Variants of a minibinder against a pyridoxamine 5'-phosphate oxidase domain protein

The target is a pyridoxamine 5'-phosphate oxidase N-terminal domain-containing protein, or possibly one domain of it, with this sequence: MTKLDDDARKILEGKNFIFLATVNPDGSPQVTPTWVDTDGHYVLINTAVGRVKHRNVKKNPQVALAITEQGNPYKLVMIKGRVIEEVTGHVAEDHIDKMAKKYTGAEKYQNRRPGEKRVLLKIEPHHVSRMR

The binder is a 94-residue minibinder that starts as: GAVEDPAFRREMKAYLIALIAFARRDPRRLERVYAAETENELQVLLALLGAEGLIAPPPSFERRVGETPEEWIARIRELMAEAHEELRRRERRR

A model of the two together, with the target as the first chain:
Amino acid sequence: MTKLDDDARKILEGKNFIFLATVNPDGSPQVTPTWVDTDGHYVLINTAVGRVKHRNVKKNPQVALAITEQGNPYKLVMIKGRVIEEVTGHVAEDHIDKMAKKYTGAEKYQNRRPGEKRVLLKIEPHHVSRMR
Amino acid sequence: GAVEDPAFRREMKAYLIALIAFARRDPRRLERVYAAETENELQVLLALLGAEGLIAPPPSFERRVGETPEEWIARIRELMAEAHEELRRRERRR
Repeated sequence: MTKLDDDARKILEGKNFIFLATVNPDGSPQVTPTWVDTDGHYVLINTAVGRVKHRNVKKNPQVALAITEQGNPYKLVMIKGRVIEEVTGHVAEDHIDKMAKKYTGAEKYQNRRPGEKRVLLKIEPHHVSRMR
Repeated sequence: GAVEDPAFRREMKAYLIALIAFARRDPRRLERVYAAETENELQVLLALLGAEGLIAPPPSFERRVGETPEEWIARIRELMAEAHEELRRRERRR
């Protein structure tokens, strides 16, 4: 496990988004941009039951991430890691509200479907690299 | 399903409207988006355009299990066409 340094944590805490790479059942990669967070230790990604990235990480928890600081594409952080925990219930639901406030200013995430369940992915970094 | 939910559709279309409005500053950016042949290309090209315009993709902007990559691409292109028409409608009003 590789420790997130102060600069990586600041980029993950900012209003930046990451490109998250996951592995499809046939072994091919999927890349999606998403909202991102950290608790200082893990990279935190919120998704939902029924999404391809969630199915992918359940079958193969290996992930790669790339994130740039908004306004400076040359400040790049790349993380190779593993989803080590999926959290559901109130914790995941509260977390997507936190992310909506971070990215949009709304107190709550307003585009929930009836019956949709949020999933918080905890990603353990194994290798962190940066340009600079 | 989830992709036909009015709130999801509205959220995705609002994102695409913002991207298309920003892209009018350099129409070649949209040419690359429309030339995309894979889900990954479309996701990355839209996200890169958004990063330049400070426009983040919403959480609903992803493929769901049961939808093929080709179906998702077609649905996104349909929403883009609607976003173009909405922008043209706004311009005709004032």

The site on the target includes a strand running through Pro29, Gln30, Val31 and Pro33, a nonpolar patch around Phe17 and Phe19, a basic stretch from Arg51 to Arg55, and a loop from Tyr109 to Arg113. The binder meets these with its first and third helices and a long loop after the third. All structures and binding effects described here are computed, and none is measured.

Round 1 puts lysine in place of Glu39, in the binder's third helix, and ranks far below the start. The glutamate hydrogen-bonds to target Gln30, while the lysine variant has no reliable bound structure. Lysine cannot accept a hydrogen bond and brings positive charge to an already basic site, and either may be the cause.

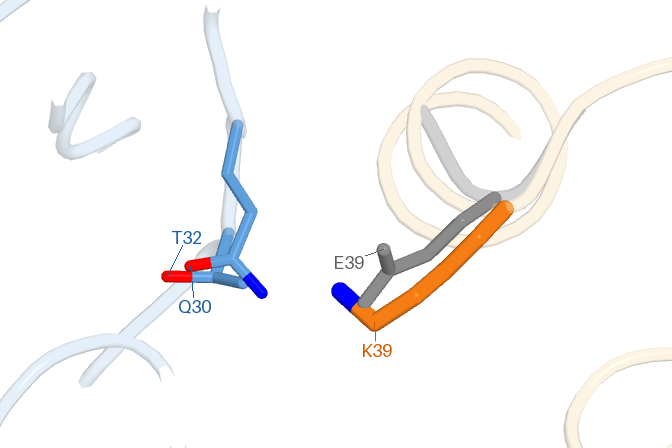
Lysine in place of Glu39 near target Gln30 and Thr32, with the old side chain gray, the new one orange and target residues blue. Here and below, any dashes link polar atoms that lie close in one sampled model; the text counts only contacts that most of the models share.

Round 2 tries leucine in place of Val65, in the long loop. Computed binding goes down sharply. Valine rests against target Gly50, Val52 and Arg55 while its backbone bonds to that of Gly50. With leucine the binder's placement is uncertain, perhaps because the longer side chain disturbs this close backbone pairing.

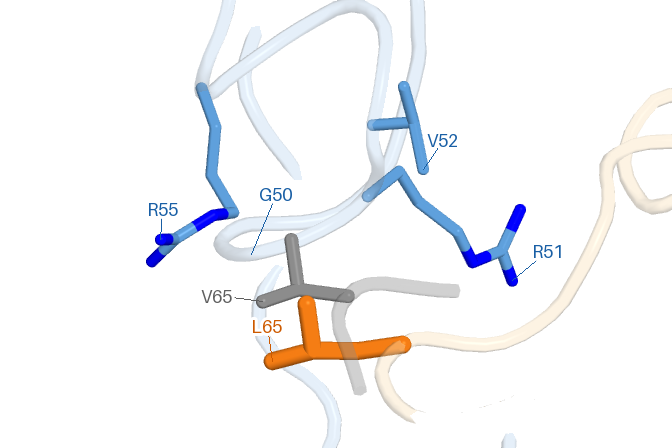
Leucine in place of Val65, with target Gly50, Arg51, Val52 and Arg55.

With serine in place of Glu39 in round 3, predicted affinity decreases greatly, and no dependable complex emerges. Serine can hydrogen-bond but is probably too short to reach target Gln30. Since it is neutral, added positive charge cannot be the whole problem at this position.

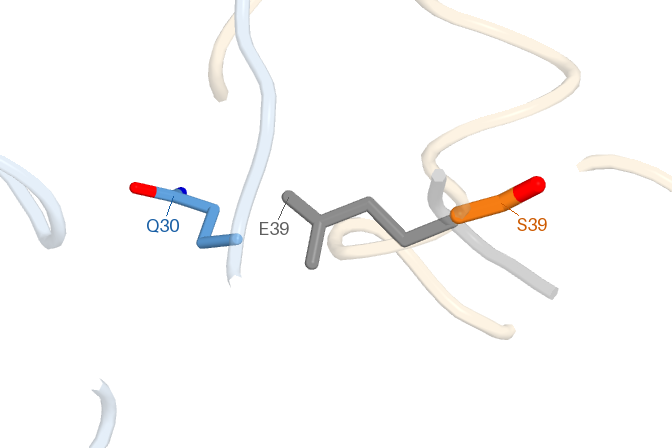
Serine in place of Glu39, beside target Gln30.

Round 4, phenylalanine in place of Leu54 in the long loop, leaves predicted binding essentially unchanged. Either side chain lies against target Gln70, so the ring seems to add little. Elsewhere, binder Arg64 loses its salt bridge to target Glu116. The swap is not kept.

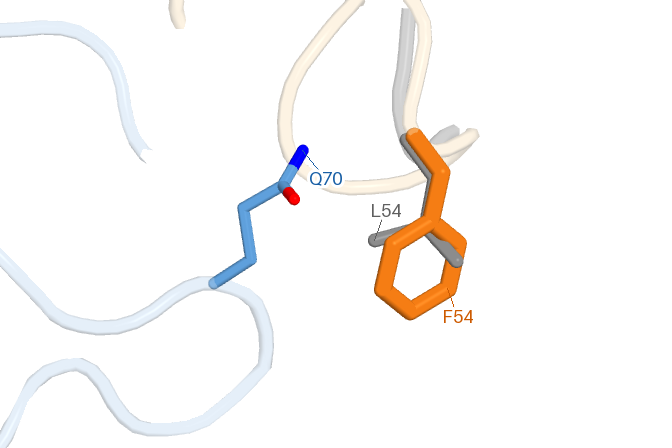
Phenylalanine in place of Leu54, beside target Gln70.

Round 5 sets tryptophan in place of Asp5, near the binder's N-terminus, and ranks lower. Aspartate touches target Arg113, whereas the indole spreads over Arg112, Arg113 and Pro114. Binder Glu62 gains a hydrogen bond to target Thr47, and binder Arg64 again loses its salt bridge. The broader contact may not repay the removal of a negative charge beside the target's arginines.

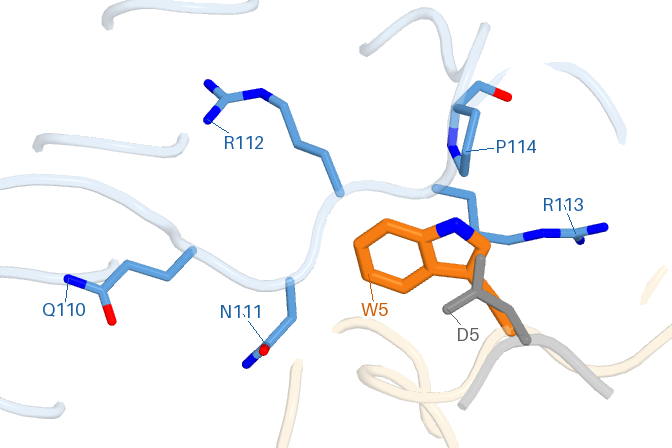
Tryptophan in place of Asp5, along the target loop from Gln110 to Pro114.

In round 6, with tyrosine in place of Asn40 in the third helix, predicted binding is greatly reduced. Asparagine hydrogen-bonds to the backbone of target Pro29 and Val31 and nestles against Gln30 and Val31. The variant cannot be placed with confidence, which suggests that a large ring cannot stand in for a small amide at this strand.

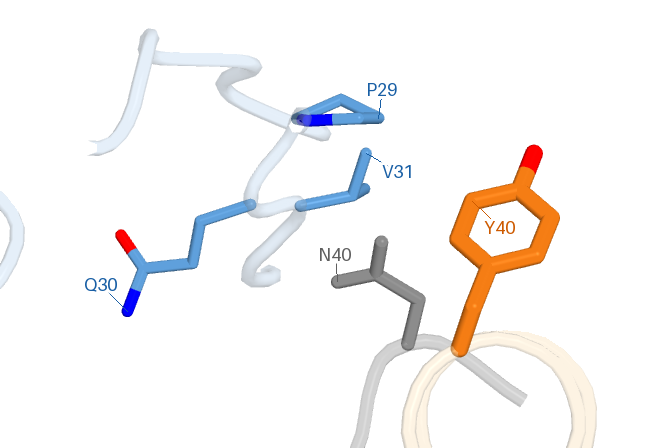
Tyrosine in place of Asn40, with target Pro29, Gln30 and Val31.

Proline in place of Val65 is the swap in round 7, and it ranks far lower, with no trustworthy bound arrangement. Proline has no backbone NH and restricts the loop's shape, so it too may upset the pairing with target Gly50.

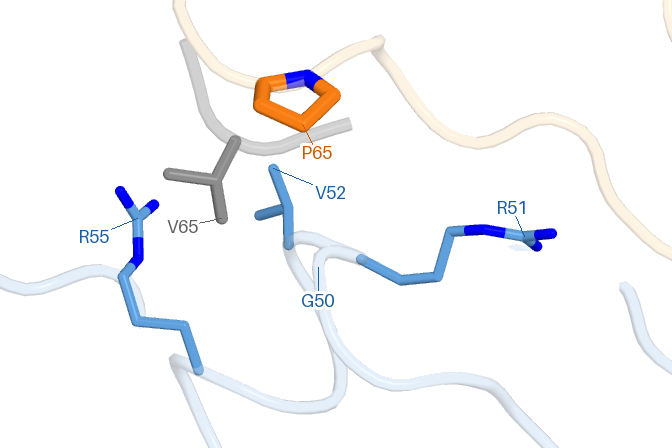
Proline in place of Val65, with target Gly50, Arg51, Val52 and Arg55.

Round 8 brings tyrosine in place of Glu62, in the long loop. Predicted affinity decreases steeply. Glutamate forms salt bridges with target Arg51 and Lys53, while the tyrosine variant's contacts are too uncertain to read. A bulky neutral ring probably suits this basic spot much less than a carboxylate does.

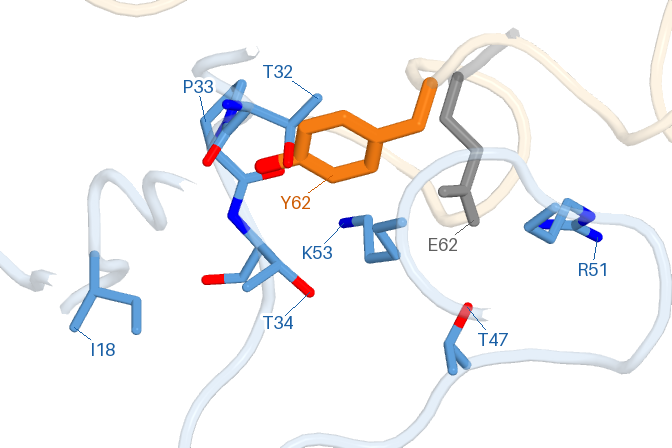
Tyrosine in place of Glu62, among target Thr32, Thr47, Arg51 and Lys53.

Round 9 has valine in place of Pro59, in the same loop, and computed binding goes far down. Proline sits against target Trp35 and Tyr109, and its backbone hydrogen-bonds to target Arg51. Valine is also nonpolar, yet gives no convincing complex. The proline ring may both shape the loop and fit the aromatic faces.

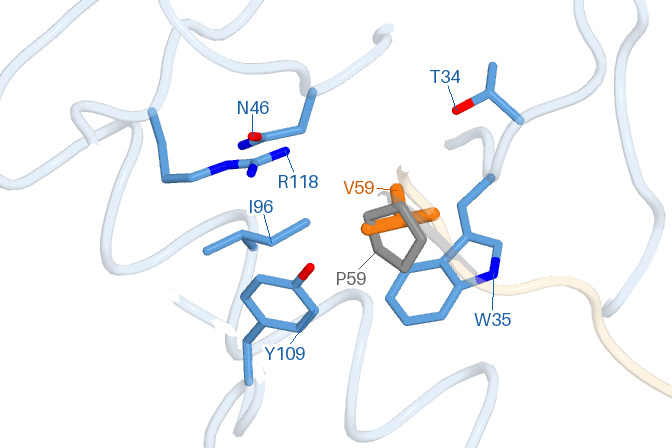
Valine in place of Pro59, near target Trp35, Ile96 and Tyr109.

For round 10, glutamine in place of Arg63, predicted binding is much reduced. This loop arginine leans on target Val52 and pairs with it backbone to backbone, but lies near the like charge of target Arg55. Glutamine should ease that repulsion and could keep the backbone bond, yet the binder's position becomes uncertain. The contacts do not explain this result.

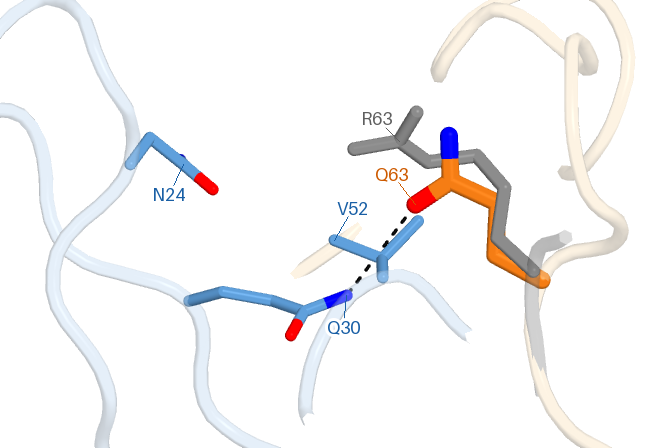
Glutamine in place of Arg63, with target Asn24, Gln30 and Val52.

Round 11 uses methionine in place of Pro59 and ranks far below the running best. No reliable interface replaces proline's fit against target Trp35 and Tyr109. A flexible nonpolar chain fares like a branched one, supporting the idea that the ring's shape matters here.

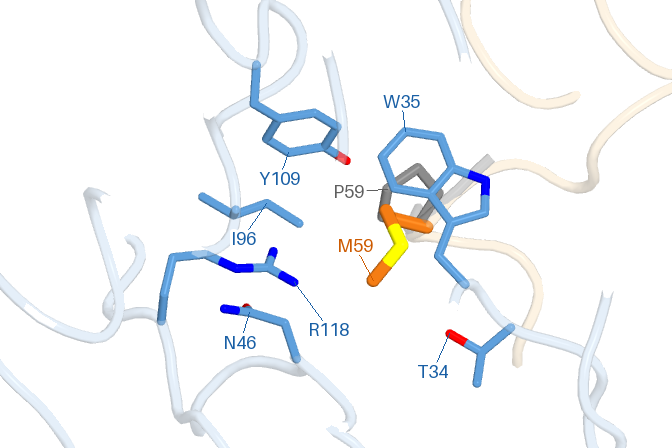
Methionine in place of Pro59, near target Trp35, Ile96 and Tyr109.

With aspartate in place of Glu39 in round 12, computed binding goes down heavily, and the bound structure is in doubt. The charge is preserved and the chain is just one carbon shorter. Taken with lysine and serine, this suggests that target Gln30 needs a hydrogen-bond acceptor with glutamate's reach.

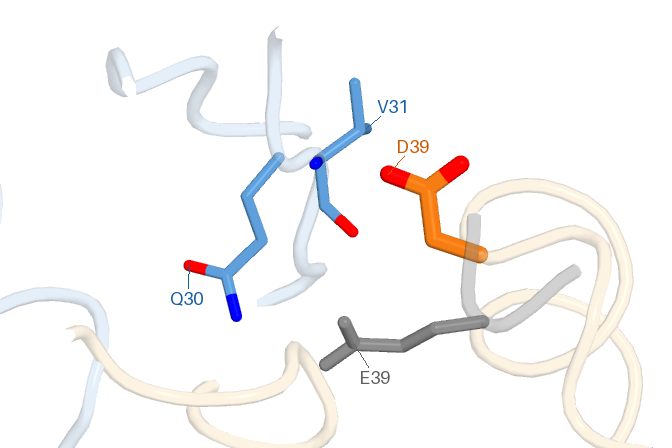
Aspartate in place of Glu39, beside target Gln30 and Val31.

Round 13 puts threonine in place of Gln43, in the third helix. Predicted binding is about the same. Glutamine rests on target Pro33, whereas threonine only grazes Val31 and Pro33. Binder Phe61 now meets Pro33, and binder Glu62 bonds to the backbone of target Lys53, possibly offsetting the looser fit. The start remains the running best.

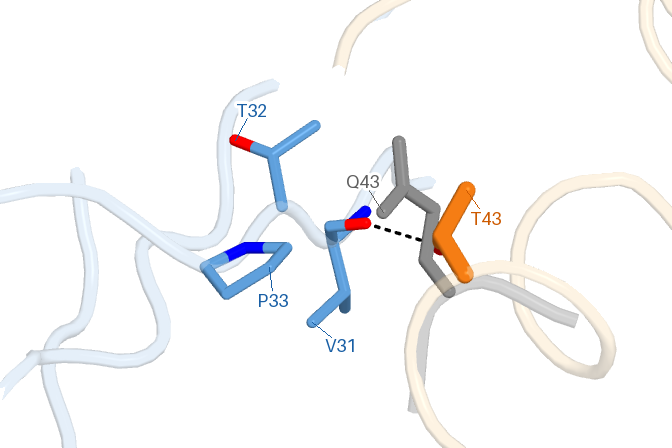
Threonine in place of Gln43, with target Val31, Thr32 and Pro33.

Leucine in place of Asn40, in round 14, greatly decreases predicted affinity and leaves no credible placement. Leucine is close to asparagine in size, but its side chain cannot bond to the backbone of target Pro29 and Val31. That points to lost polar bonding as a problem shared with tyrosine.

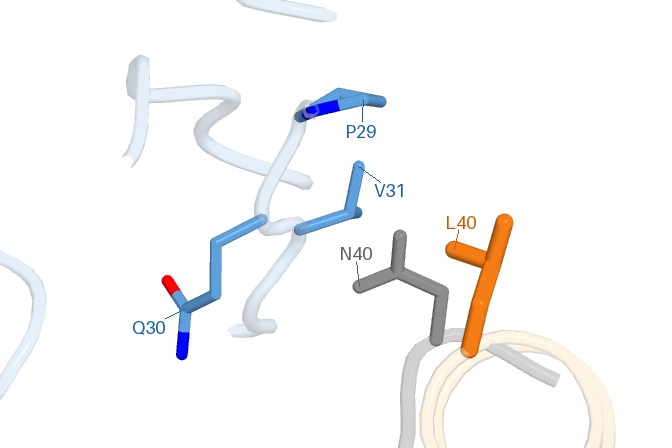
Leucine in place of Asn40, with target Pro29, Gln30 and Val31.

Round 15 tries asparagine in place of Gln43 and ranks far higher. Where glutamine simply touches target Pro33, asparagine hydrogen-bonds to the backbone of target Val31. Binder Phe61 gains contact with Pro33, binder Glu62 bonds to target Thr47, and binder Phe8 leaves target Arg113. Both of those gains appear separately in earlier rounds without improvement, so the likeliest cause is the shorter amide meeting the strand at a suitable distance. This variant becomes the running best.

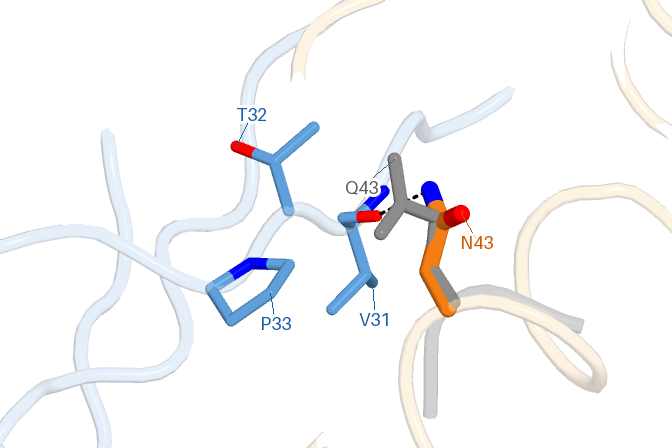
Asparagine in place of Gln43, with target Val31, Thr32 and Pro33.

Round 16 adds methionine in place of Asn40 to that design. Predicted binding is strongly reduced, the complex is no longer reliably modelled, and the swap is dropped. Methionine also lacks the amide that bonds to target Pro29 and Val31, and binder Asn43 apparently cannot cover the loss.

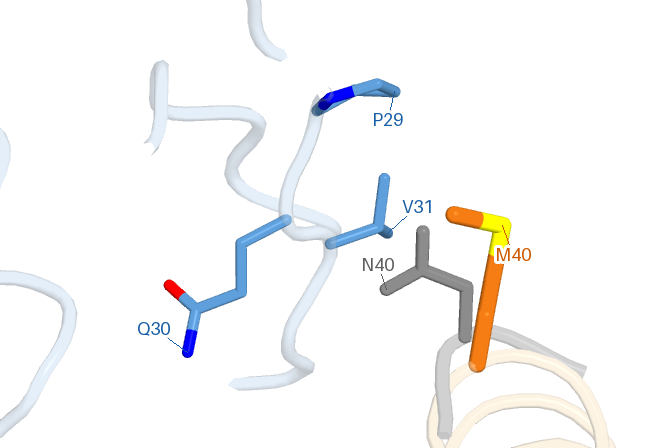
Methionine in place of Asn40, with target Pro29, Gln30 and Val31.

Round 17 sets aspartate in place of Glu62, again keeping Asn43, and predicted affinity increases. Glutamate's salt bridges to target Arg51 and Lys53 and its bond to Thr47 disappear. Aspartate instead hydrogen-bonds to target Gln30 and the backbone of Val52 and Lys53, tucked against Thr32, Arg51 and Lys53. Binder Val65 stops packing against target Gly50 but keeps their backbone bond. The shorter acid may cap the start of the target helix, where free backbone NH groups welcome a carboxylate. The swap is kept.

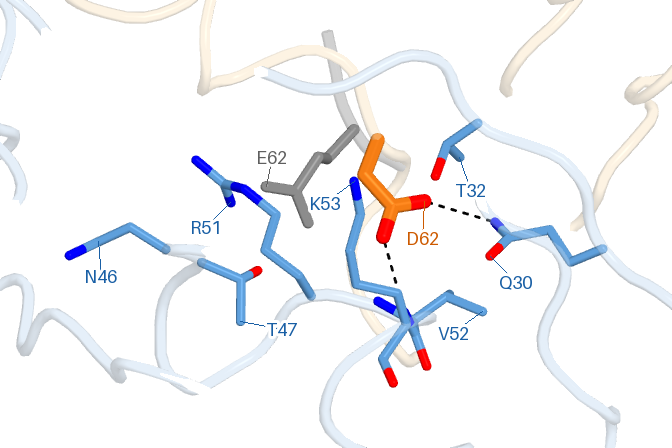
Aspartate in place of Glu62, among target Gln30, Thr32, Thr47, Arg51, Val52 and Lys53.

The best design overall carries asparagine in place of Gln43 and aspartate in place of Glu62. It ranks far above the start, and its interface is predicted with confidence. Its sequence is: GAVEDPAFRREMKAYLIALIAFARRDPRRLERVYAAETENELNVLLALLGAEGLIAPPPSFDRRVGETPEEWIARIRELMAEAHEELRRRERRR

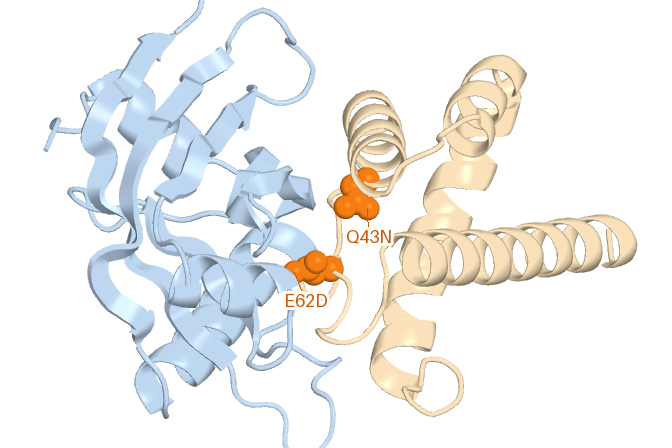
The whole final complex, with the target pale blue, the binder pale orange and the side chains that differ from the start as orange spheres.

The predictions favor a binder that meets this target's exposed backbone with short polar side chains: asparagine at binder positions 40 and 43 for the strand at target Pro29 and Val31, and aspartate at 62 for the helix at target Val52 and Lys53. Length is specific to each position, since binder position 39 does best with the longer glutamate facing target Gln30. In the binder's long loop, they favor keeping Pro59 against target Trp35 and Tyr109, with Arg63 and Val65 pairing their backbones with target Val52 and Gly50. Small nonpolar binder residues, Val44, Ala47 and Ala51, cover target Phe17 and Phe19, though no round tests them.

The predictions argue against nonpolar or aromatic replacements for binder Asn40, a shorter or positive side chain at 39, a bulky neutral ring at 62, and the swaps tried at 59, 63 and 65. Larger aromatics at binder positions 5 and 54 bring no computed gain, even where they touch more of the target.